# Designing a minibinder against a fungal inhibitor I9 domain

This site posed a problem of mixed chemistry: a binder had to cover aromatic and aliphatic side chains on the target's strands while accommodating the acidic and polar groups beside them. The target was an inhibitor I9 domain-containing protein from Aspergillus subgen. Circumdati, and the binder a 93-residue helical miniprotein. All structures and binding effects here were computed predictions, not measurements.

Target sequence: MPVIVYVADREMFRDDDSIFHEILASHGIQKGDYEVELYATFPMLIFDELSDDVISELETIEVVQIERVD

Starting binder: MSIRLKLRMVRSFLDWLQNLKDAAERSRRDRDKVEYLLEHIYQLIASIERLIRELEEDPEISERGRRRLRRYVRRYRRLKREVEEFDREVRRQ

In silico complex, binder last:
């Protein structure tokens, strides 16, 4: 199931040590595992699939929004 | 970017705006967190307004798409008012 992840905090996205990247890394997701597009004011990460466990952890971050693409 | 994708983004961003507002309200006693959330709330508001403007000005949007957009605009206006009221309330403290 394709998933789009939006991050409103650009500093959080740019910081490789942020909680956002820590969650991704703890599940084996590295830079290059997803497409990044910039739209309007914030990054848009495009995943071909993303597990529910990763989604649940990312959703604890208020400045992160997740859209499941059916 | 297609009209269908833009409409989907507006809906998603409105859901996000609601969630950020709720988080800011829950964090009202934490001044630094409220300030952090409000900063990003206003950035999201600017993005929603841009998407709405692009959709309103696009001559190819269908009648059905215009009805969806009007619903989203009404929801957006309500959420923006609530954010601004919350912002004024916390600045008085």
């Amino acid at each position: 199931m394709p998933v789009i992840v939006y991050v409103a905090d650009r500093e959080m996205f740019r910081d490789d040590d942020s909680i956002f990247h820590e969650i991704l890394a703890s599940h084996g997701i590295q830079k290059g595992d997803y497409e990044v597009e910039l739209y309007a004011t914030f990054p848009m990460l495009i995943f071909d699939e993303l597990s529910d466990d990763v989604i649940s952890e990312l959703e604890t971050i208020e400045v992160v929004q997740i859209e499941r693409v059916d | 970017m297609s009209i269908r994708l833009k409409l989907r983004m507006v809906r998603s961003f409105l859901d996000w705006l609601q969630n950020l507002k709720d988080a800011a309200e829950r964090s009202r006693r934490d001044r630094d967190k409220v300030e952090y959330l409000l900063e990003h709330i206003y950035q999201l508001i600017a993005s929603i307004e841009r998407l709405i403007r692009e959709l309103e000005e696009d001559p190819e949007i269908s009648e059905r798409g215009r009805r969806r957009l009007r619903r989203y605009v009404r929801r957006y206006r309500r959420l923006k008012r609530e954010v601004e009221e919350f912002d004024r309330e916390v600045r008085r403290q």

Each variant was compared with the parent sequence, the best design up to that point. Replacements always refer to the binder.

## 1. M1->I/L20->E

The M1->I/L20->E variant was probably a far worse binder and was dropped. Binder M1 had rested against target Y39, and L20, in helix 1, against target E62 and V63. The variant could not be placed reliably. A carboxylate near E62 may have been repelled, but the replacements were not separated.

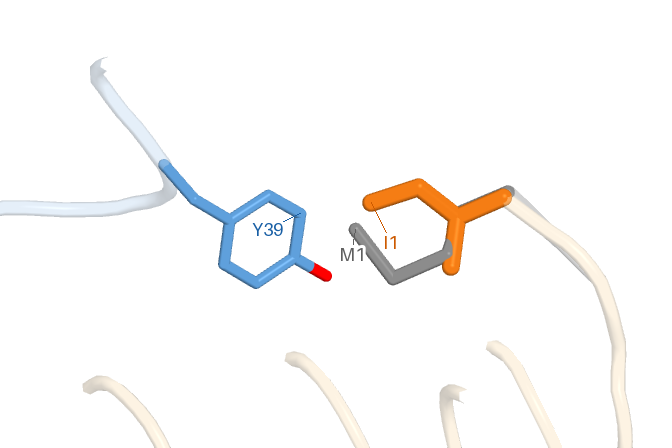
M1->I beside target Y39, with the variant laid onto the earlier pose, the old side chain gray, the new one orange and target residues blue. Here and below, any dashes link polar atoms that lie close in one sampled model; the description keeps to bonds found in a majority of the models.

## 2. W16->F

The sequence containing W16->F was predicted to bind more tightly and became the parent. This helix 1 position lost its hydrogen bond to the backbone of target E62 but still met target Y6, A8, F42, V63, V64 and Q65. Binder N19 gained a hydrogen bond to target Q65. The smaller ring may have let the helix settle better.

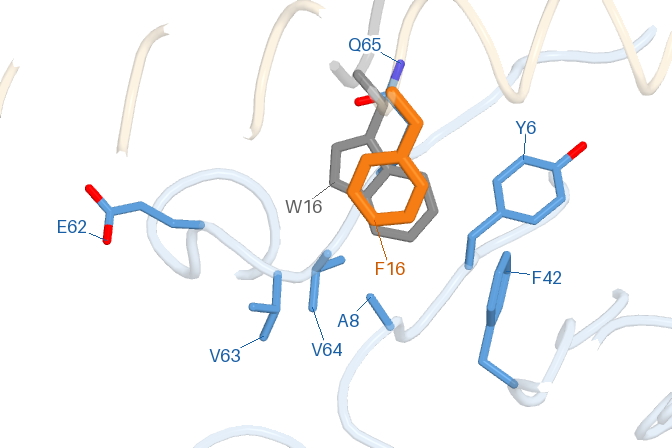
W16->F among target Y6, A8, F42 and E62 through Q65.

## 3. F13->Y/E54->F

F13->Y/E54->F sharply reduced predicted binding and was set aside. In helix 1, the tyrosine kept phenylalanine's contacts with target Y6 and A40 but lost F42 and M44. In helix 2, binder F54 only grazed target Y39, to which the glutamate had hydrogen-bonded. Either loss could have been responsible.

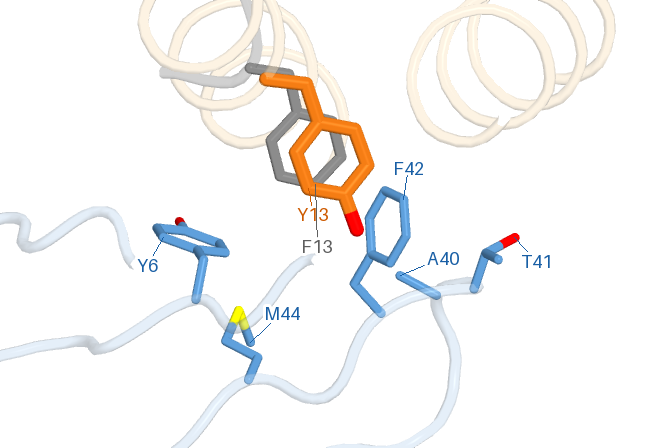
F13->Y with target Y6, A40, T41, F42 and M44.

## 4. F13->Y/A23->Q

With F13->Y/A23->Q, modelled binding was greatly diminished, and the parent stayed. Binder A23, in helix 1, had lain against target E62; the variant had no dependable placement. Tyrosine at 13 had now appeared in two poor variants, suggesting that a hydroxyl did not suit its largely nonpolar surroundings, although it was never tested alone.

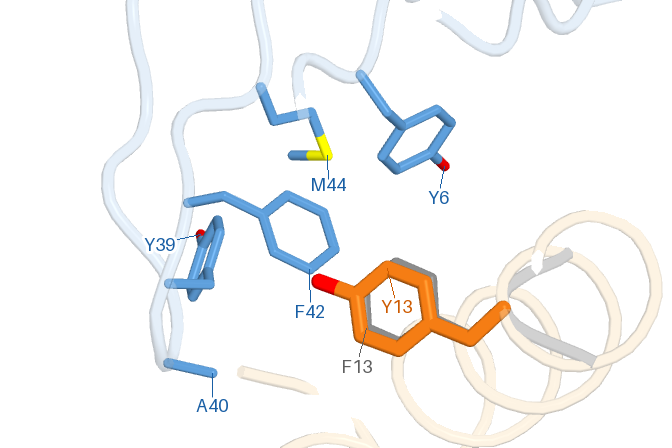
F13->Y with target Y6, Y39, A40, F42 and M44.

## 5. S47->V

Next to the parent, the S47->V variant was expected to bind better, and it was carried forward. The helix 2 serine had hydrogen-bonded to target T41, including its backbone. Valine instead leaned against the rings of target Y39 and F42, and binder R50 reached target A40. Covering those rings was apparently worth more than the hydrogen bonding.

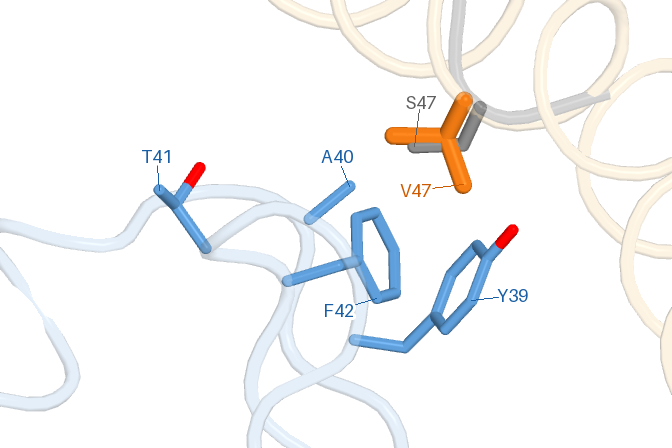
S47->V with target Y39, A40, T41 and F42.

## 6. V47->L/L51->T

Swapped into the parent, V47->L/L51->T impaired predicted binding and was not kept. Leucine at 47 touched the same target rings as valine. Threonine at 51, further along helix 2, retained contact with target Y39 and added a hydrogen bond, while binder R50 lost that tyrosine. The contacts did not clearly explain the decline.

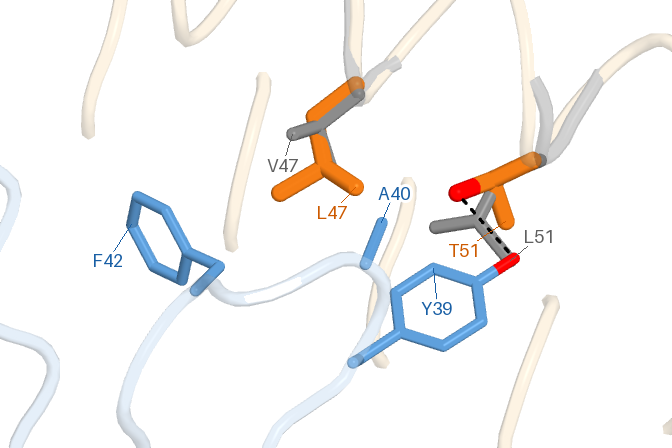
V47->L/L51->T with target Y39, A40 and F42.

## 7. A23->D

A23->D probably made a much worse binder and was discarded. Aspartate remained against target E62, as alanine had, but brought a negative charge close to that carboxylate. Repulsion was the likely cause.

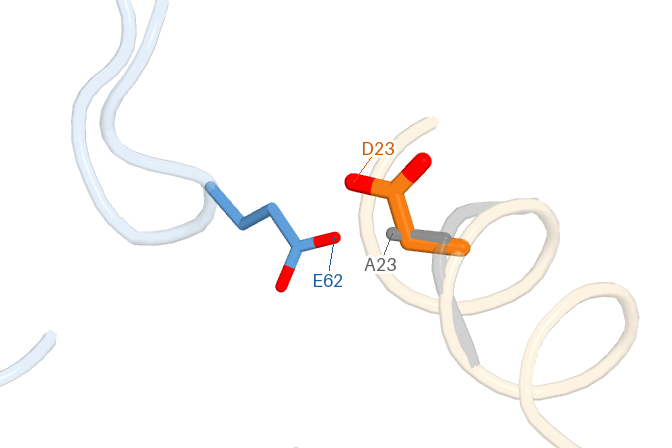
A23->D beside target E62.

## 8. M1->F/H40->K

The sequence containing M1->F/H40->K bound more tightly in the prediction and became the parent. At the binder's N-terminus, methionine had by now only brushed target Y39, whereas phenylalanine lay against both Y39 and M44. In helix 2, lysine lost histidine's hydrogen bond to the backbone of target A8 but stayed against A8 and D9. Nonpolar coverage and a positive charge near D9 were both plausible benefits, unresolved by this variant.

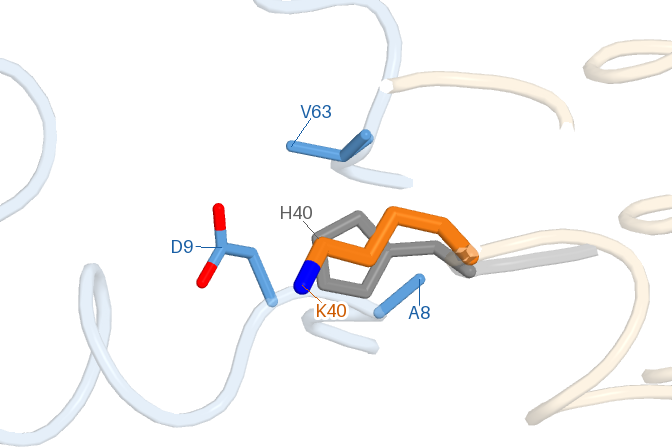
H40->K with target A8, D9 and V63.

## 9. R50->L

R50->L did essentially nothing to predicted binding, so arginine was retained. At this helix 2 position, leucine kept the contact with target Y39 and lost that with target A40. Neither the charge nor the longer reach seemed essential.

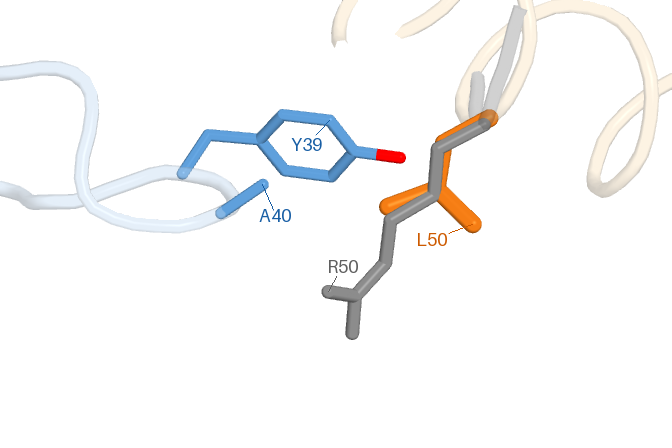
R50->L with target Y39 and A40.

## 10. S12->V/V73->I

Modelled binding was enhanced by S12->V/V73->I, and both replacements were kept. In helix 1, serine had touched target Y6 and hydrogen-bonded to target E67; valine made nonpolar contact with both, perhaps covering the tyrosine better. Position 73, in helix 3, had no persistent target contact before or after, but an indirect contribution could not be excluded.

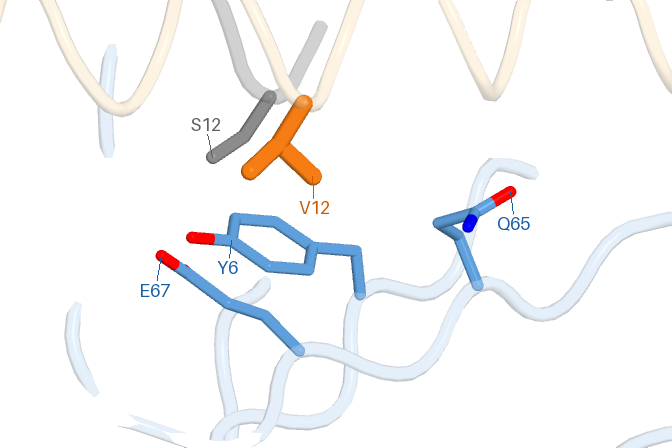
S12->V with target Y6, Q65 and E67.

## 11. E54->Y

Against the parent, the E54->Y variant was predicted to bind far worse and was dropped. Glutamate had both lain against target Y39 and hydrogen-bonded to it; tyrosine held no lasting target contact. Binder M9, F16 and R50 also lost target M44, Y6 and Y39, respectively, suggesting that the glutamate helped position the wider interface.

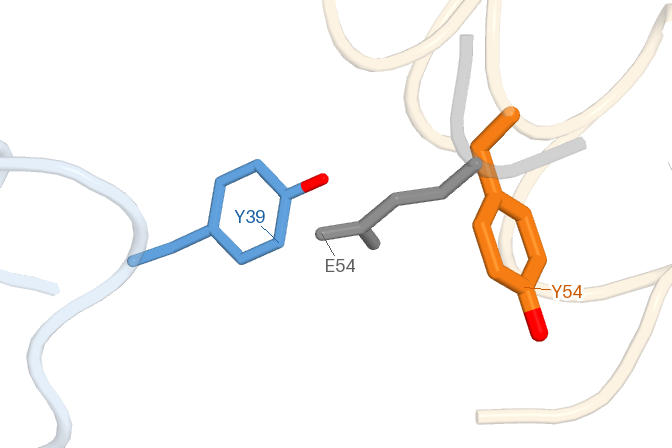
E54->Y near target Y39.

## 12. F16->Q/L37->M

F16->Q/L37->M severely impaired computed binding and was not adopted. Glutamine hydrogen-bonded to the backbone of target V63 but gave up contact with target Y6, F42 and V64, and binder F13 also lost F42. Position 37, in helix 2, stayed marginal to target E62 and V63. Losing the ring was the likelier cause, though not isolated; a new salt bridge from binder K40 to target D9 did not compensate.

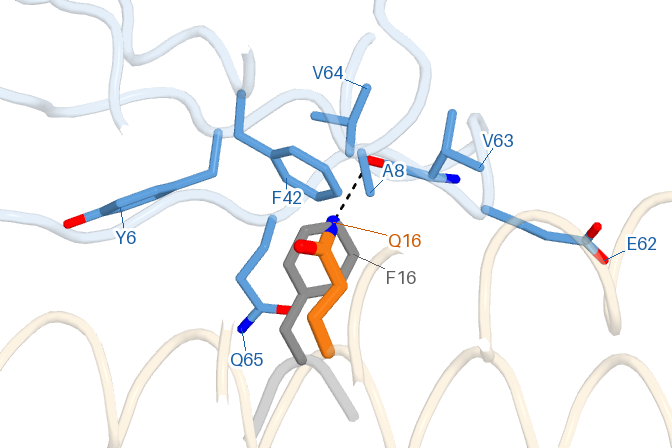
F16->Q among target Y6, A8, F42 and E62 through Q65.

## 13. L44->E

L44->E was probably a much poorer binder, leaving the parent unchanged. Both side chains at this helix 2 position lay against target F42, so lost contact was not the explanation. More plausibly, the carboxylate gave up water beside a nonpolar ring without gaining a partner.

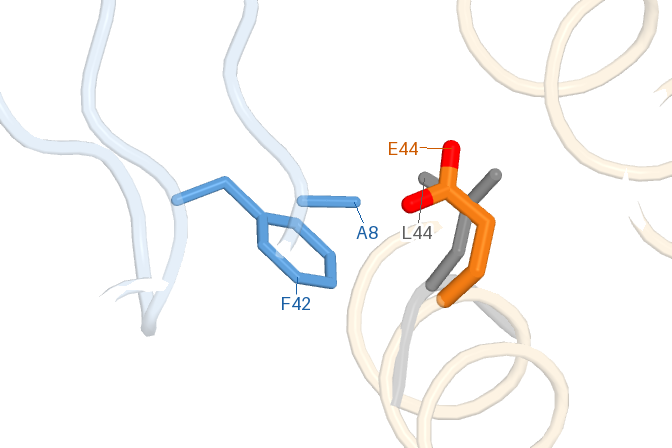
L44->E with target A8 and F42.

## 14. R11->E/L20->F

The sequence containing R11->E/L20->F was expected to bind far more loosely and was discarded. In helix 1, position 11 lost its faint contact with target E67, while phenylalanine at 20 reached target A8 as well as V63. Binder V12, F16 and N19 lost their interactions with target E67, F42 and Q65, respectively. Extra bulk, charge reversal near E67, or both may have shifted the helix.

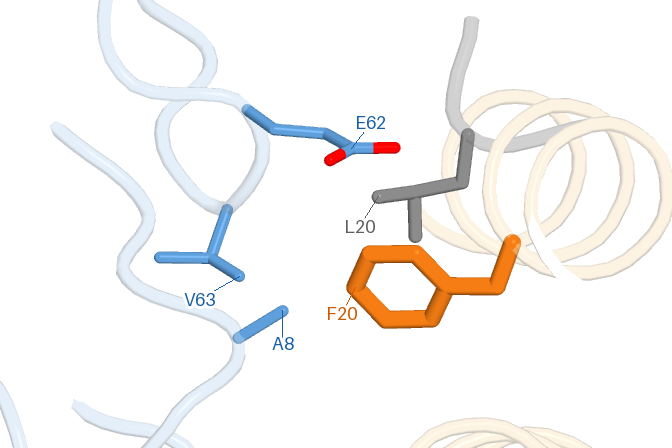
L20->F with target A8, E62 and V63.

## 15. E54->L

E54->L greatly reduced predicted binding and was set aside. Leucine scarcely reached target Y39 and could not hydrogen-bond to it, and binder M9, F16 and R50 lost the same contacts as with tyrosine. Aromatic and aliphatic substitutes had both fared poorly, pointing to a need for glutamate's well-placed hydrogen-bond acceptor.

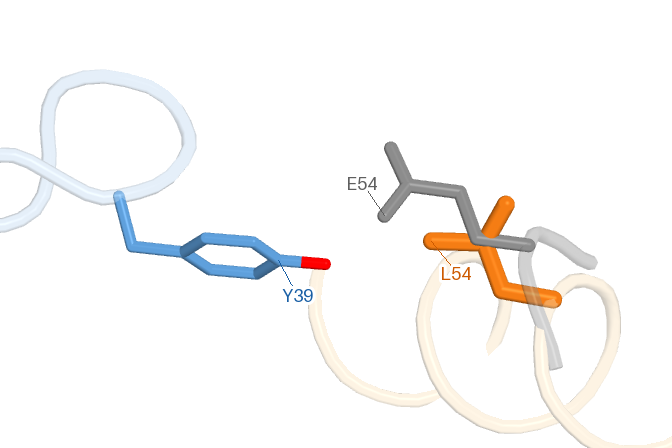
E54->L near target Y39.

## 16. F1->M

Modelled binding was diminished by F1->M, so phenylalanine stayed. Methionine touched target Y39 but not M44, and binder E54 no longer lay against Y39. This reversion isolated position 1, supporting a contribution from the ring in variant 8 while leaving the role of K40 unknown.

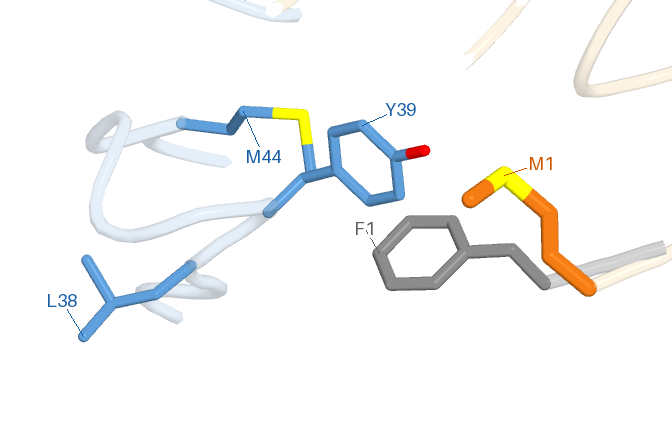
F1->M with target L38, Y39 and M44.

## The resulting design

The best design was variant 10, carrying M1->F/S12->V/W16->F/H40->K/S47->V/V73->I. It was predicted to bind far better than the start, with a confidently modelled interface.

Final binder: FSIRLKLRMVRVFLDFLQNLKDAAERSRRDRDKVEYLLEKIYQLIAVIERLIRELEEDPEISERGRRRLRRYIRRYRRLKREVEEFDREVRRQ

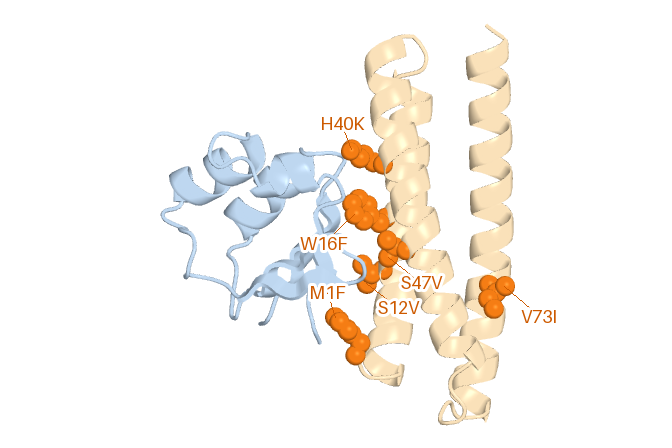
The final complex, with the target pale blue, the binder pale orange and side chains differing from the start as orange spheres.

## What the predictions favored at this site

The predictions favored closely fitted nonpolar side chains over target Y6, Y39, F42, M44 and V63. Phenylalanine beat tryptophan at binder position 16 and methionine at position 1, and valine beat serine at 47. Binder M9, V12, F13, L20, L44 and L51 completed this surface, although their individual support was mostly less direct. Position 50 tolerated leucine or arginine.

Among polar contacts, the hydrogen bond from binder E54 to target Y39 had the strongest support. The final model also paired binder R8 with target E67, K33 with E62, Y36 with D9 and N19 with Q65; none was tested directly.

The predictions argued against acidic residues at binder position 23, beside target E62, or at 44, against target F42, and against hydrophobic substitutes for E54. Tyrosine at 13, glutamine at 16, and glutamate or phenylalanine at 20 were also suspect, though seen only in paired replacements. Near the target's rings, an added hydrogen bond was no guarantee of better predicted binding.